# A helical minibinder on a cationic, partly apolar surface of slr1659

The target is a bacterial regulator of the slr1659 superfamily, possibly a single domain of it. Its binding site is built from helices and mixes apolar side chains with serines, asparagines and basic residues. The chemical problem is to cover the apolar surface while compensating the neighbouring polar groups for the water they lose.

Target sequence: MEIKTNEFQAWSVGTEIHLEGAMRLAGSDAYAPIYALMIDVLNKAKSSVTMNLSNLEYLNSSGINMIAKFTIEVRKRESLHLTIKGSDQIPWQNKSLRNLKKLLPELDLLIQ

The starting binder, a 76-residue miniprotein: MKKITREQLEAIVEKWLDNGIVKEEDIPKALEILENALDNVEGFDPDNEKDIDLHALVEFLVDQAKNQYEDWKEAQ

Structure prediction before any mutation:
Amino acid sequence: MEIKTNEFQAWSVGTEIHLEGAMRLAGSDAYAPIYALMIDVLNKAKSSVTMNLSNLEYLNSSGINMIAKFTIEVRKRESLHLTIKGSDQIPWQNKSLRNLKKLLPELDLLIQ
Amino acid sequence: MKKITREQLEAIVEKWLDNGIVKEEDIPKALEILENALDNVEGFDPDNEKDIDLHALVEFLVDQAKNQYEDWKEAQ
């Protein structure tokens, strides 16, 4: 599955979710197709999901809300493991991604 | 479902003021940042302790807003 615009791209391969570019969508309804892509991966996964954010240069507050909701859904499944790959060169990611461990203590963060 | 009320936002910023996180002159900006961070939250009742997922989401988003205020203040 793939969603692509001039500003961003979202796609999945197996149990890996990729979000890249700059996501500035207005409100949760605009993010719904991207959230649906992520949930589809989660529903099909047997043991683990990886979310690669290492090229997601910008994410607005509605997008951060989407990531948080997804993380809570992973927690609710109890049988799944989540890895998030990020970049320490991308300003929003250092604080925001580390805060996700408050929602899911078992989260593996690979911020490089 | 009801959105986060203005009164709920003001209560959070009042705690930030009391704890020295926000300066009094920046209260309008802190409210703006917090309102934007919580704009997509619906049905939050601080007295409903059984909705642990919604409480966890709100706590996370409040922390995000706090970080955004601090980044904004540092850039001033």

Every structure here is computed, and every statement about binding rests on a prediction for the interface, not on a measurement. Each step makes one or two substitutions in the best design so far, called the reference, and is compared with it.

## The face of helix 3

At the outset, binder helix 3 supplies most contacts. Its Phe60 lies among target Ile64, Ala68, Asn99, Leu100 and Leu103, and its Leu57 meets target Lys69 and Ile72. Binder Asp53, Asp63 and Asp71 pair with basic residues, while Asn36 and Asn40 of helix 2 form hydrogen bonds to target serines.

The first step combines Leu61→Gly and Asp71→Asn in helix 3, and the modelled interaction gets weaker. Binder Leu61 only grazes target Asn65, and glycine makes no lasting contact. The neutral Asn71 gives up the salt bridge to target Lys95, and hydrogen bonds around binder Asn40 rearrange. The lost charge may be responsible, or glycine's poor helix propensity, but the step cannot separate them.

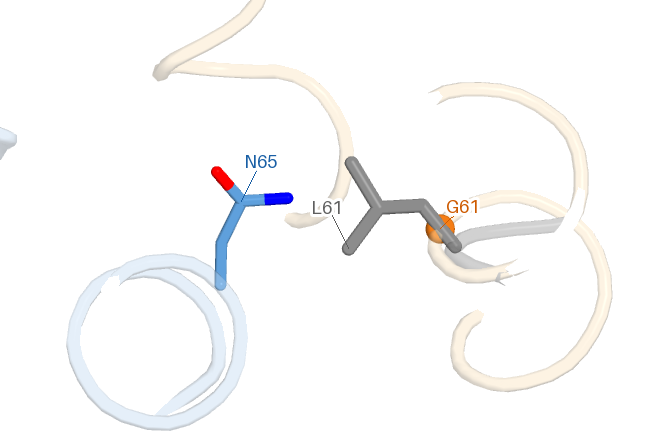
Leu61→Gly beside target Asn65, with the old side chain in gray, the new one in orange and target residues in blue. Dashes in these pictures mark polar contacts in a single prediction; the text goes by what most predictions agree on, which may be fewer bonds.

With Ala56→Gln, predicted affinity is lower. The binder's alanine lightly brushes target Leu103, whereas glutamine reaches out to hydrogen-bond with target Arg75. That bond may not repay the cost of ordering and desolvating a flexible side chain, although the contacts alone do not explain the loss.

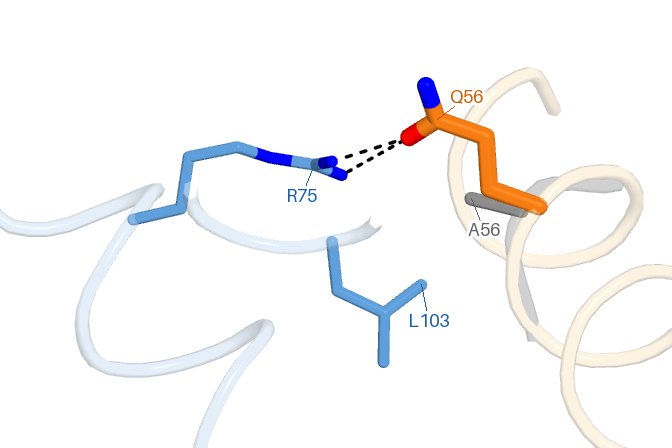
Ala56→Gln with target Arg75 and Leu103.

Phe60→Met sends computed binding sharply down. The complex can no longer be modelled reliably, so there are no new contacts to inspect. Methionine is apolar too, but it is slender and flexible, which suggests that the patch around target Leu100 and Leu103 needs the broad, rigid face of a ring.

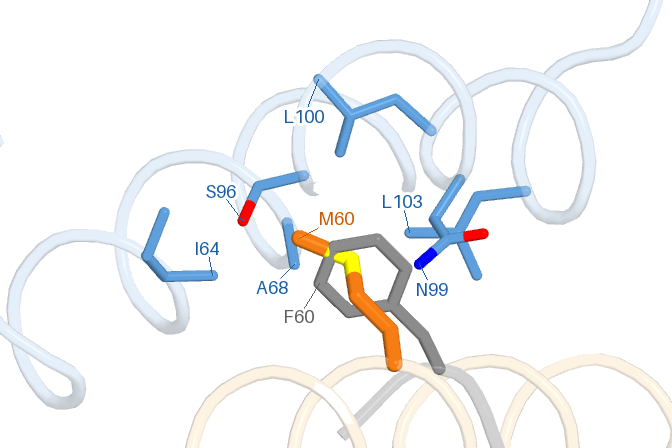
Phe60→Met among target Ile64, Ala68, Asn99, Leu100 and Leu103.

## The polar flanks and the apolar centre

Pairing Asn40→Tyr in helix 2 with Asn67→Met in helix 3 is predicted to diminish binding. Binder Asn40 hydrogen-bonds to target Ser28 and Ser62, while the tyrosine simply rests against Gly27 and Ser28. Met67 touches target Lys95, as the asparagine does. Elsewhere, binder Asn36 loses its backbone bond to target Ser61, Asp53 its salt bridge to target Lys76, and Leu57 its contact with target Lys69. The interface seems to loosen broadly, and neither substitution can be singled out.

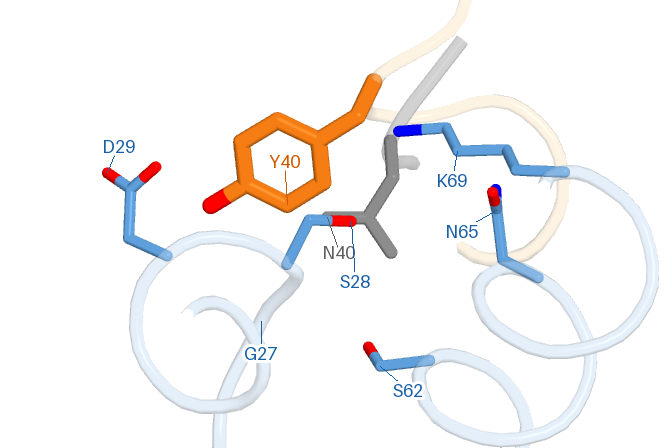
Asn40→Tyr near target Gly27, Ser28 and Ser62.

The modelled interaction also weakens with Gln64→Leu. The binder's glutamine lies against target Ile64 and Ser96 and hydrogen-bonds to Ser96 and Asn99. Leucine keeps the close contact but cannot form those bonds, and binder Asn67 parts from target Lys95. The likely cost is covering polar target groups without offering them a partner.

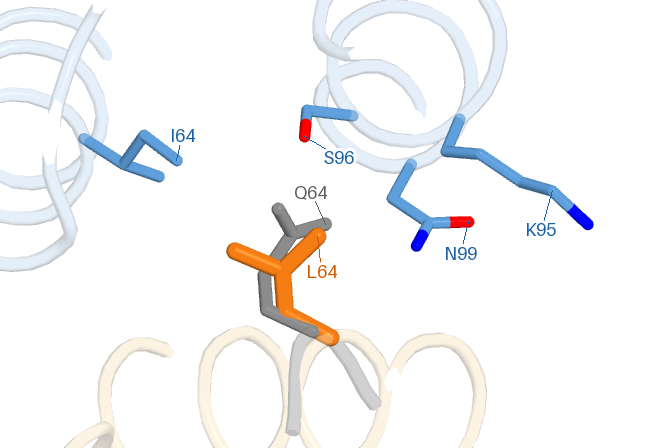
Gln64→Leu with target Ile64, Ser96 and Asn99.

Ala56→Arg together with Gln64→Asn gives a lower predicted affinity. Binder Arg56 places a positive charge near target Arg75. Asn64, a methylene shorter than glutamine, still bonds to target Ser96 but no longer to Asn99, and several helix 2 hydrogen bonds shift or disappear. Both charge repulsion and insufficient reach are plausible causes.

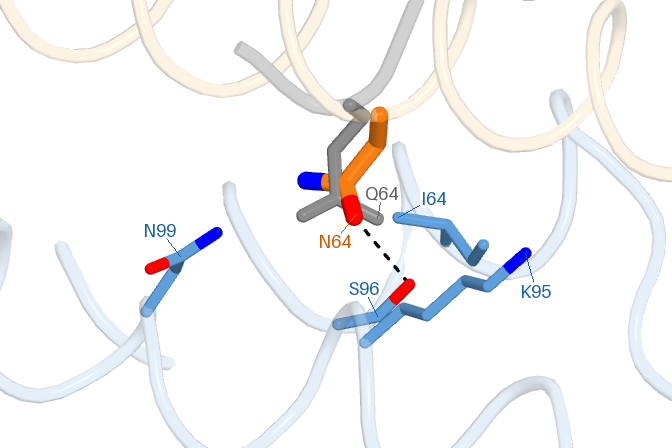
Gln64→Asn with target Ile64, Ser96 and Asn99.

When Asp53→His accompanies Phe60→Ala, computed binding falls steeply, and no dependable arrangement of the two chains emerges. Histidine removes the carboxylate that pairs with target Arg75 and Lys76, and alanine removes the ring from the apolar centre. Given the result with methionine, losing the ring could be sufficient, so this step says little about binder position 53.

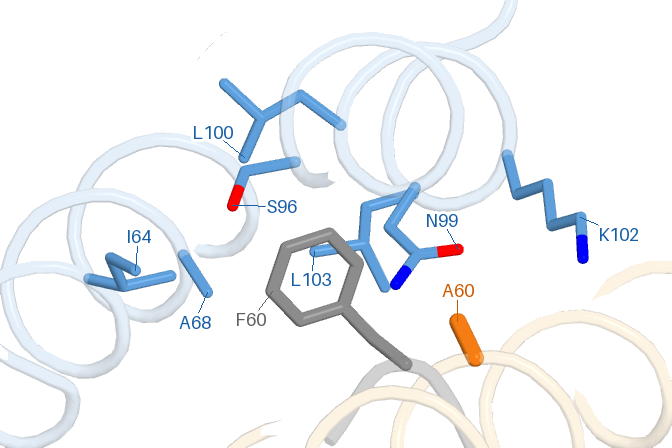
Phe60→Ala among target Ile64, Ala68, Asn99, Leu100 and Leu103.

## The surface around target Ile72 and Asn65

Combining Asn40→Tyr with Asp53→Leu makes the modelled interaction stronger, and this design becomes the reference. Binder Leu53 gives up the salt bridges and lies against target Ile72 and Arg75, while Tyr40 has no persistent contact. The binder also shifts on the target. In helix 1, Trp16 gains a backbone hydrogen bond to target Asn65, and nearby Asp18 gains one to target Ser28 along with a salt bridge to Lys69. Binder Phe60 leaves target Ile64, and the Asn36 backbone bond and Leu57's contact with target Lys69 are lost.

Leucine plausibly suits Ile72 and the aliphatic stem of Arg75 better than a carboxylate does. With two substitutions and a new placement, however, the gain belongs to the pair.

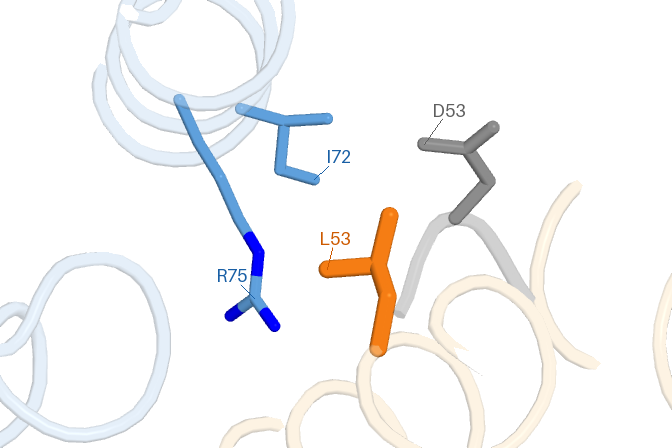
Asp53→Leu with target Ile72 and Arg75, the old binder overlaid on the new pose.

Leu57→Asn, in helix 3, is predicted to diminish binding severely. In the new reference, this leucine spans target Ile72 and Leu103, and with asparagine the binder's placement becomes uncertain. A short amide is presumably a poor cover for these hydrocarbon side chains, which offer nothing to replace its bonds to water.

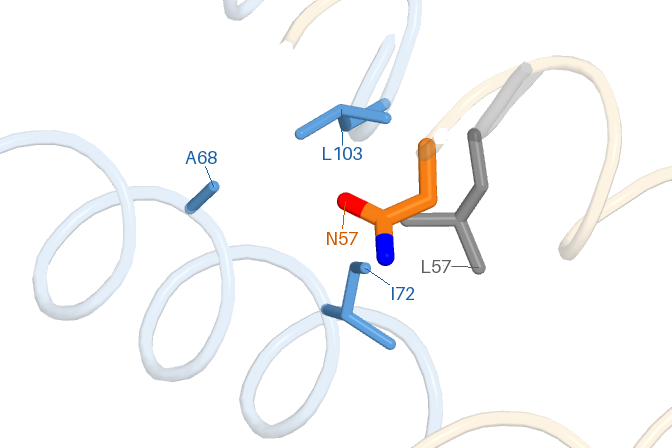
Leu57→Asn with target Ala68, Ile72 and Leu103.

Computed binding goes down with Leu17→Ile in helix 1 and Glu59→Lys in helix 3. Binder Leu17 touches target Asn65 and forms a backbone hydrogen bond to Lys69; isoleucine touches both and moves the bond to Asn65. Lys59 stays against target Lys102, as the glutamate does. Since the contacts change little, the charge reversal beside a lysine is a reasonable suspect, though β-branching in helix 1 may also contribute.

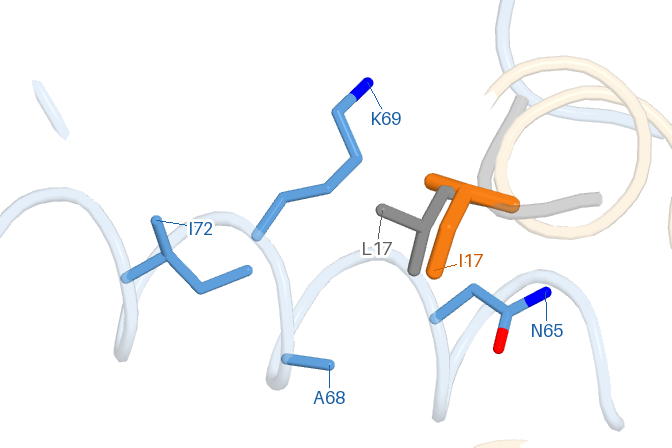
Leu17→Ile with target Asn65, Ala68, Lys69 and Ile72.

## The Lys95–Lys102 flank and binder helix 2

Asn67→Phe raises predicted affinity and is carried forward. In the reference, the binder's asparagine hydrogen-bonds to the backbone of target Lys95. The ring instead lies across Lys95 and Asn99, and binder Phe60 gains a backbone hydrogen bond to Asn99. A flat face against the lysine's methylene chain appears to be worth more than the bond it replaces. The earlier methionine reached only Lys95, but it came with another substitution and a different reference.

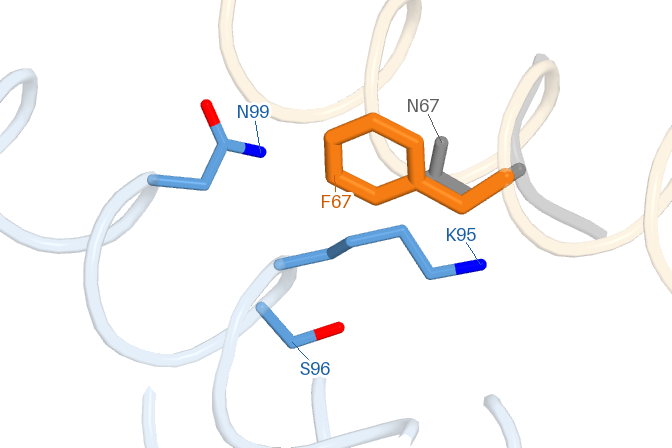
Asn67→Phe with target Lys95, Ser96 and Asn99.

With Glu59→Met and Gln64→Met, the modelled interaction gets much weaker, and the prediction settles on no trustworthy complex. The binder loses both the acid beside target Lys102 and the amide that bonds to target Ser96 and Asn99. This agrees with the earlier replacements of Gln64, although its share of this loss is unknown.

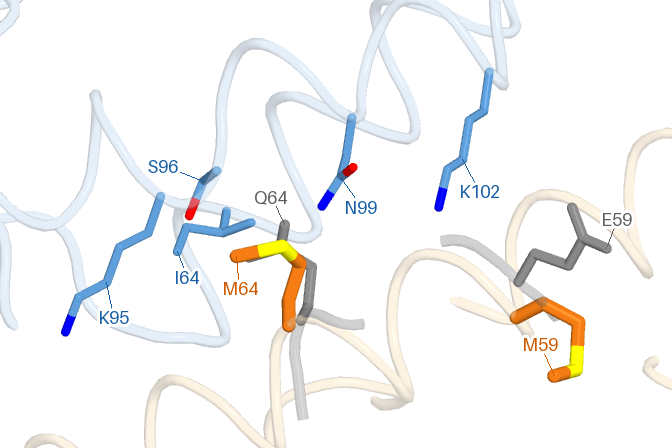
Gln64→Met and Glu59→Met with target Ile64, Ser96, Asn99 and Lys102.

Leu31→Val, in helix 2, is predicted to boost binding and joins the reference. Neither side chain keeps in contact with the target, so the contacts offer no explanation. An indirect effect on how the binder's helices fit together is possible.

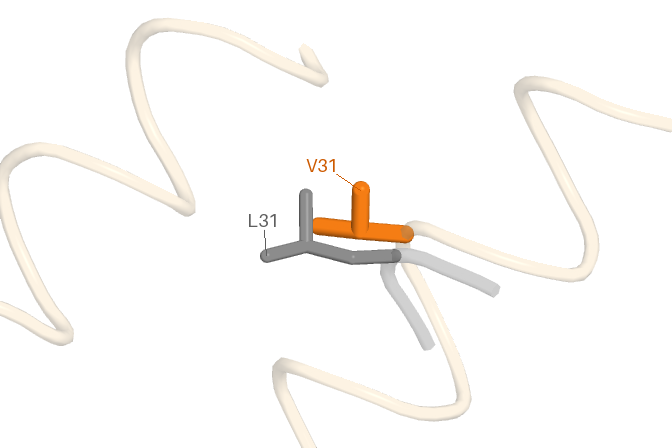
Leu31→Val, with no target residue near enough to be drawn.

## From target Arg75 across to Lys102

Predicted affinity drops with Leu53→Lys and Glu59→Asp. Binder Lys53 still touches target Arg75, but it brings a like charge close and abandons Ile72. The salt bridge from binder Glu49 to Arg75 also disappears, and the shorter Asp59 hardly reaches target Lys102. Repulsion, lost apolar cover and lost reach could each play a part.

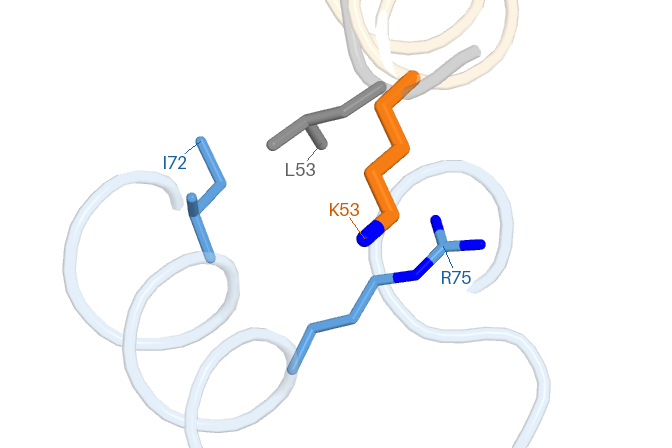
Leu53→Lys with target Ile72 and Arg75.

Leu57→Phe brings a large fall in computed binding. The ring contacts target Ala68 and Ile72 but not Leu103. Binder Leu53 and Phe60 pick up contacts with target Lys76 and Ile64, respectively, while binder Trp16 and Leu17 lose their hold on target Asn65. The bulkier side chain seems to reseat the binder. Taken with the asparagine result, this implies that position 57 needs leucine's shape as well as its apolar character.

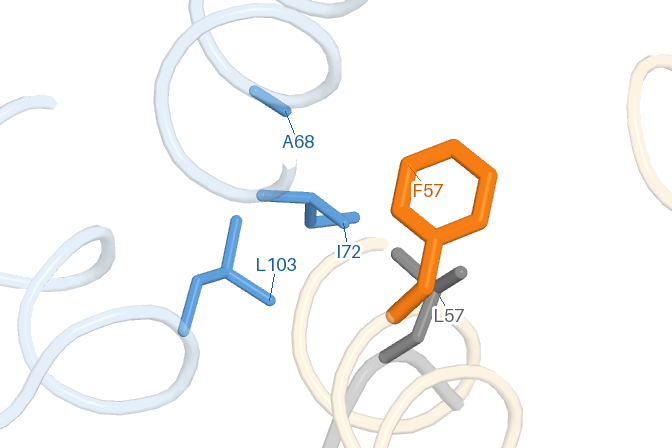
Leu57→Phe with target Ala68, Ile72 and Leu103.

The modelled interaction strengthens with Glu49→Leu in the loop and Ile52→Glu in helix 3, and both enter the reference. The salt bridge to target Arg75 passes from binder position 49 to position 52, where isoleucine makes only glancing contact. Leu49 lightly skims target Ile72 and Lys76. Binder Tyr40 now hydrogen-bonds to target Ser62 and lies against Asn65, and binder Phe44 meets target Ala68.

Trp16 and Leu17 of the binder again let go of Asn65, so those contacts are evidently replaceable. A helix may present the carboxylate more firmly than a loop does, but neither substitution is tested alone.

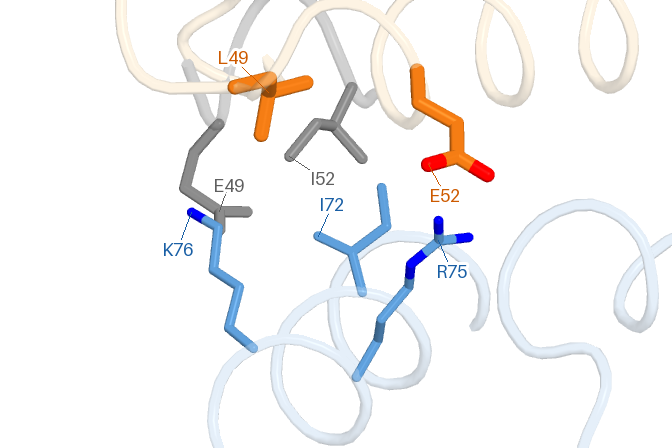
Glu49→Leu and Ile52→Glu with target Ile72, Arg75 and Lys76, the old binder overlaid on the new pose.

After Asp63→Pro, predicted affinity is far lower. The binder's salt bridge to target Lys102 gives way to faint contact with Asn99 and Lys102. Some contacts form elsewhere, but the newly made links from binder Tyr40, Phe44 and Glu52 to target Ser62, Ala68 and Arg75 are lost. Proline lacks a backbone NH and probably distorts helix 3, which would account for such distant effects.

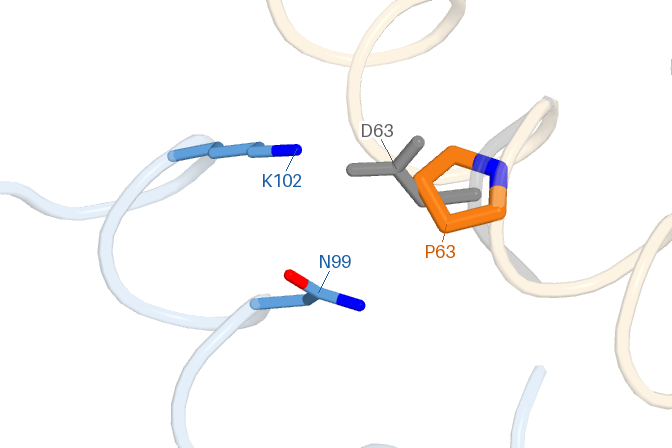
Asp63→Pro with target Asn99 and Lys102.

## The interface as a whole

The best design carries Leu31→Val, Asn40→Tyr, Glu49→Leu, Ile52→Glu, Asp53→Leu and Asn67→Phe. Its predicted binding is much stronger than that of the starting binder, and its interface is modelled with confidence.

Final sequence: MKKITREQLEAIVEKWLDNGIVKEEDIPKAVEILENALDYVEGFDPDNLKDELLHALVEFLVDQAKFQYEDWKEAQ

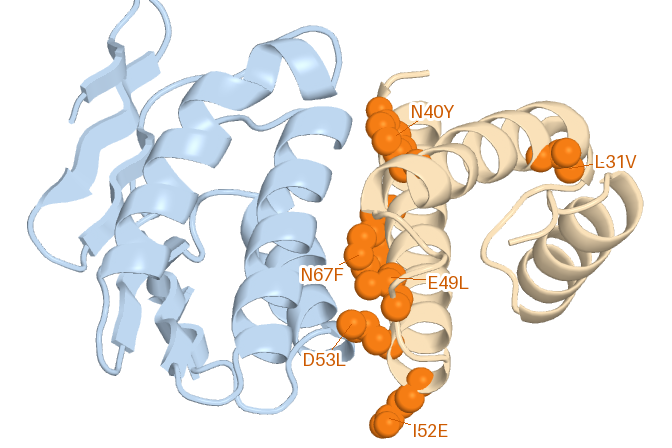
The whole final complex, with the target in pale blue, the binder in pale orange and side chains that differ from the start as orange spheres.

The predictions favor an unbroken helix 3 with a closely fitted apolar centre. Binder Phe60 covers target Ala68, Asn99, Leu100 and Leu103, with Leu57 beside it on Leu103. Leu53 extends this cover to target Ile72 and Arg75, and an aromatic ring at position 67 lies over target Lys95 and Asn99. From helix 2, Tyr40 engages target Ser62 and Asn65, while Phe44 meets Asn65, Ala68, Lys69 and Ile72.

Around that centre, the favored design has polar groups with enough reach. Binder Gln64 bonds to target Ser96 and Asn99, and Gln68 to target Ser61. Glu52, Asp63 and Asp71 pair with target Arg75, Lys102 and Lys95, respectively, and Glu59 lies against Lys102.

The predictions disfavor removing the ring at binder position 60, a polar or bulkier residue at 57, an apolar or shorter one at 64, glutamine in place of Ala56, and proline within helix 3. Designs with positive charge at 53, 56 or 59 also fare worse, as expected on this cationic surface, though each carries a second substitution.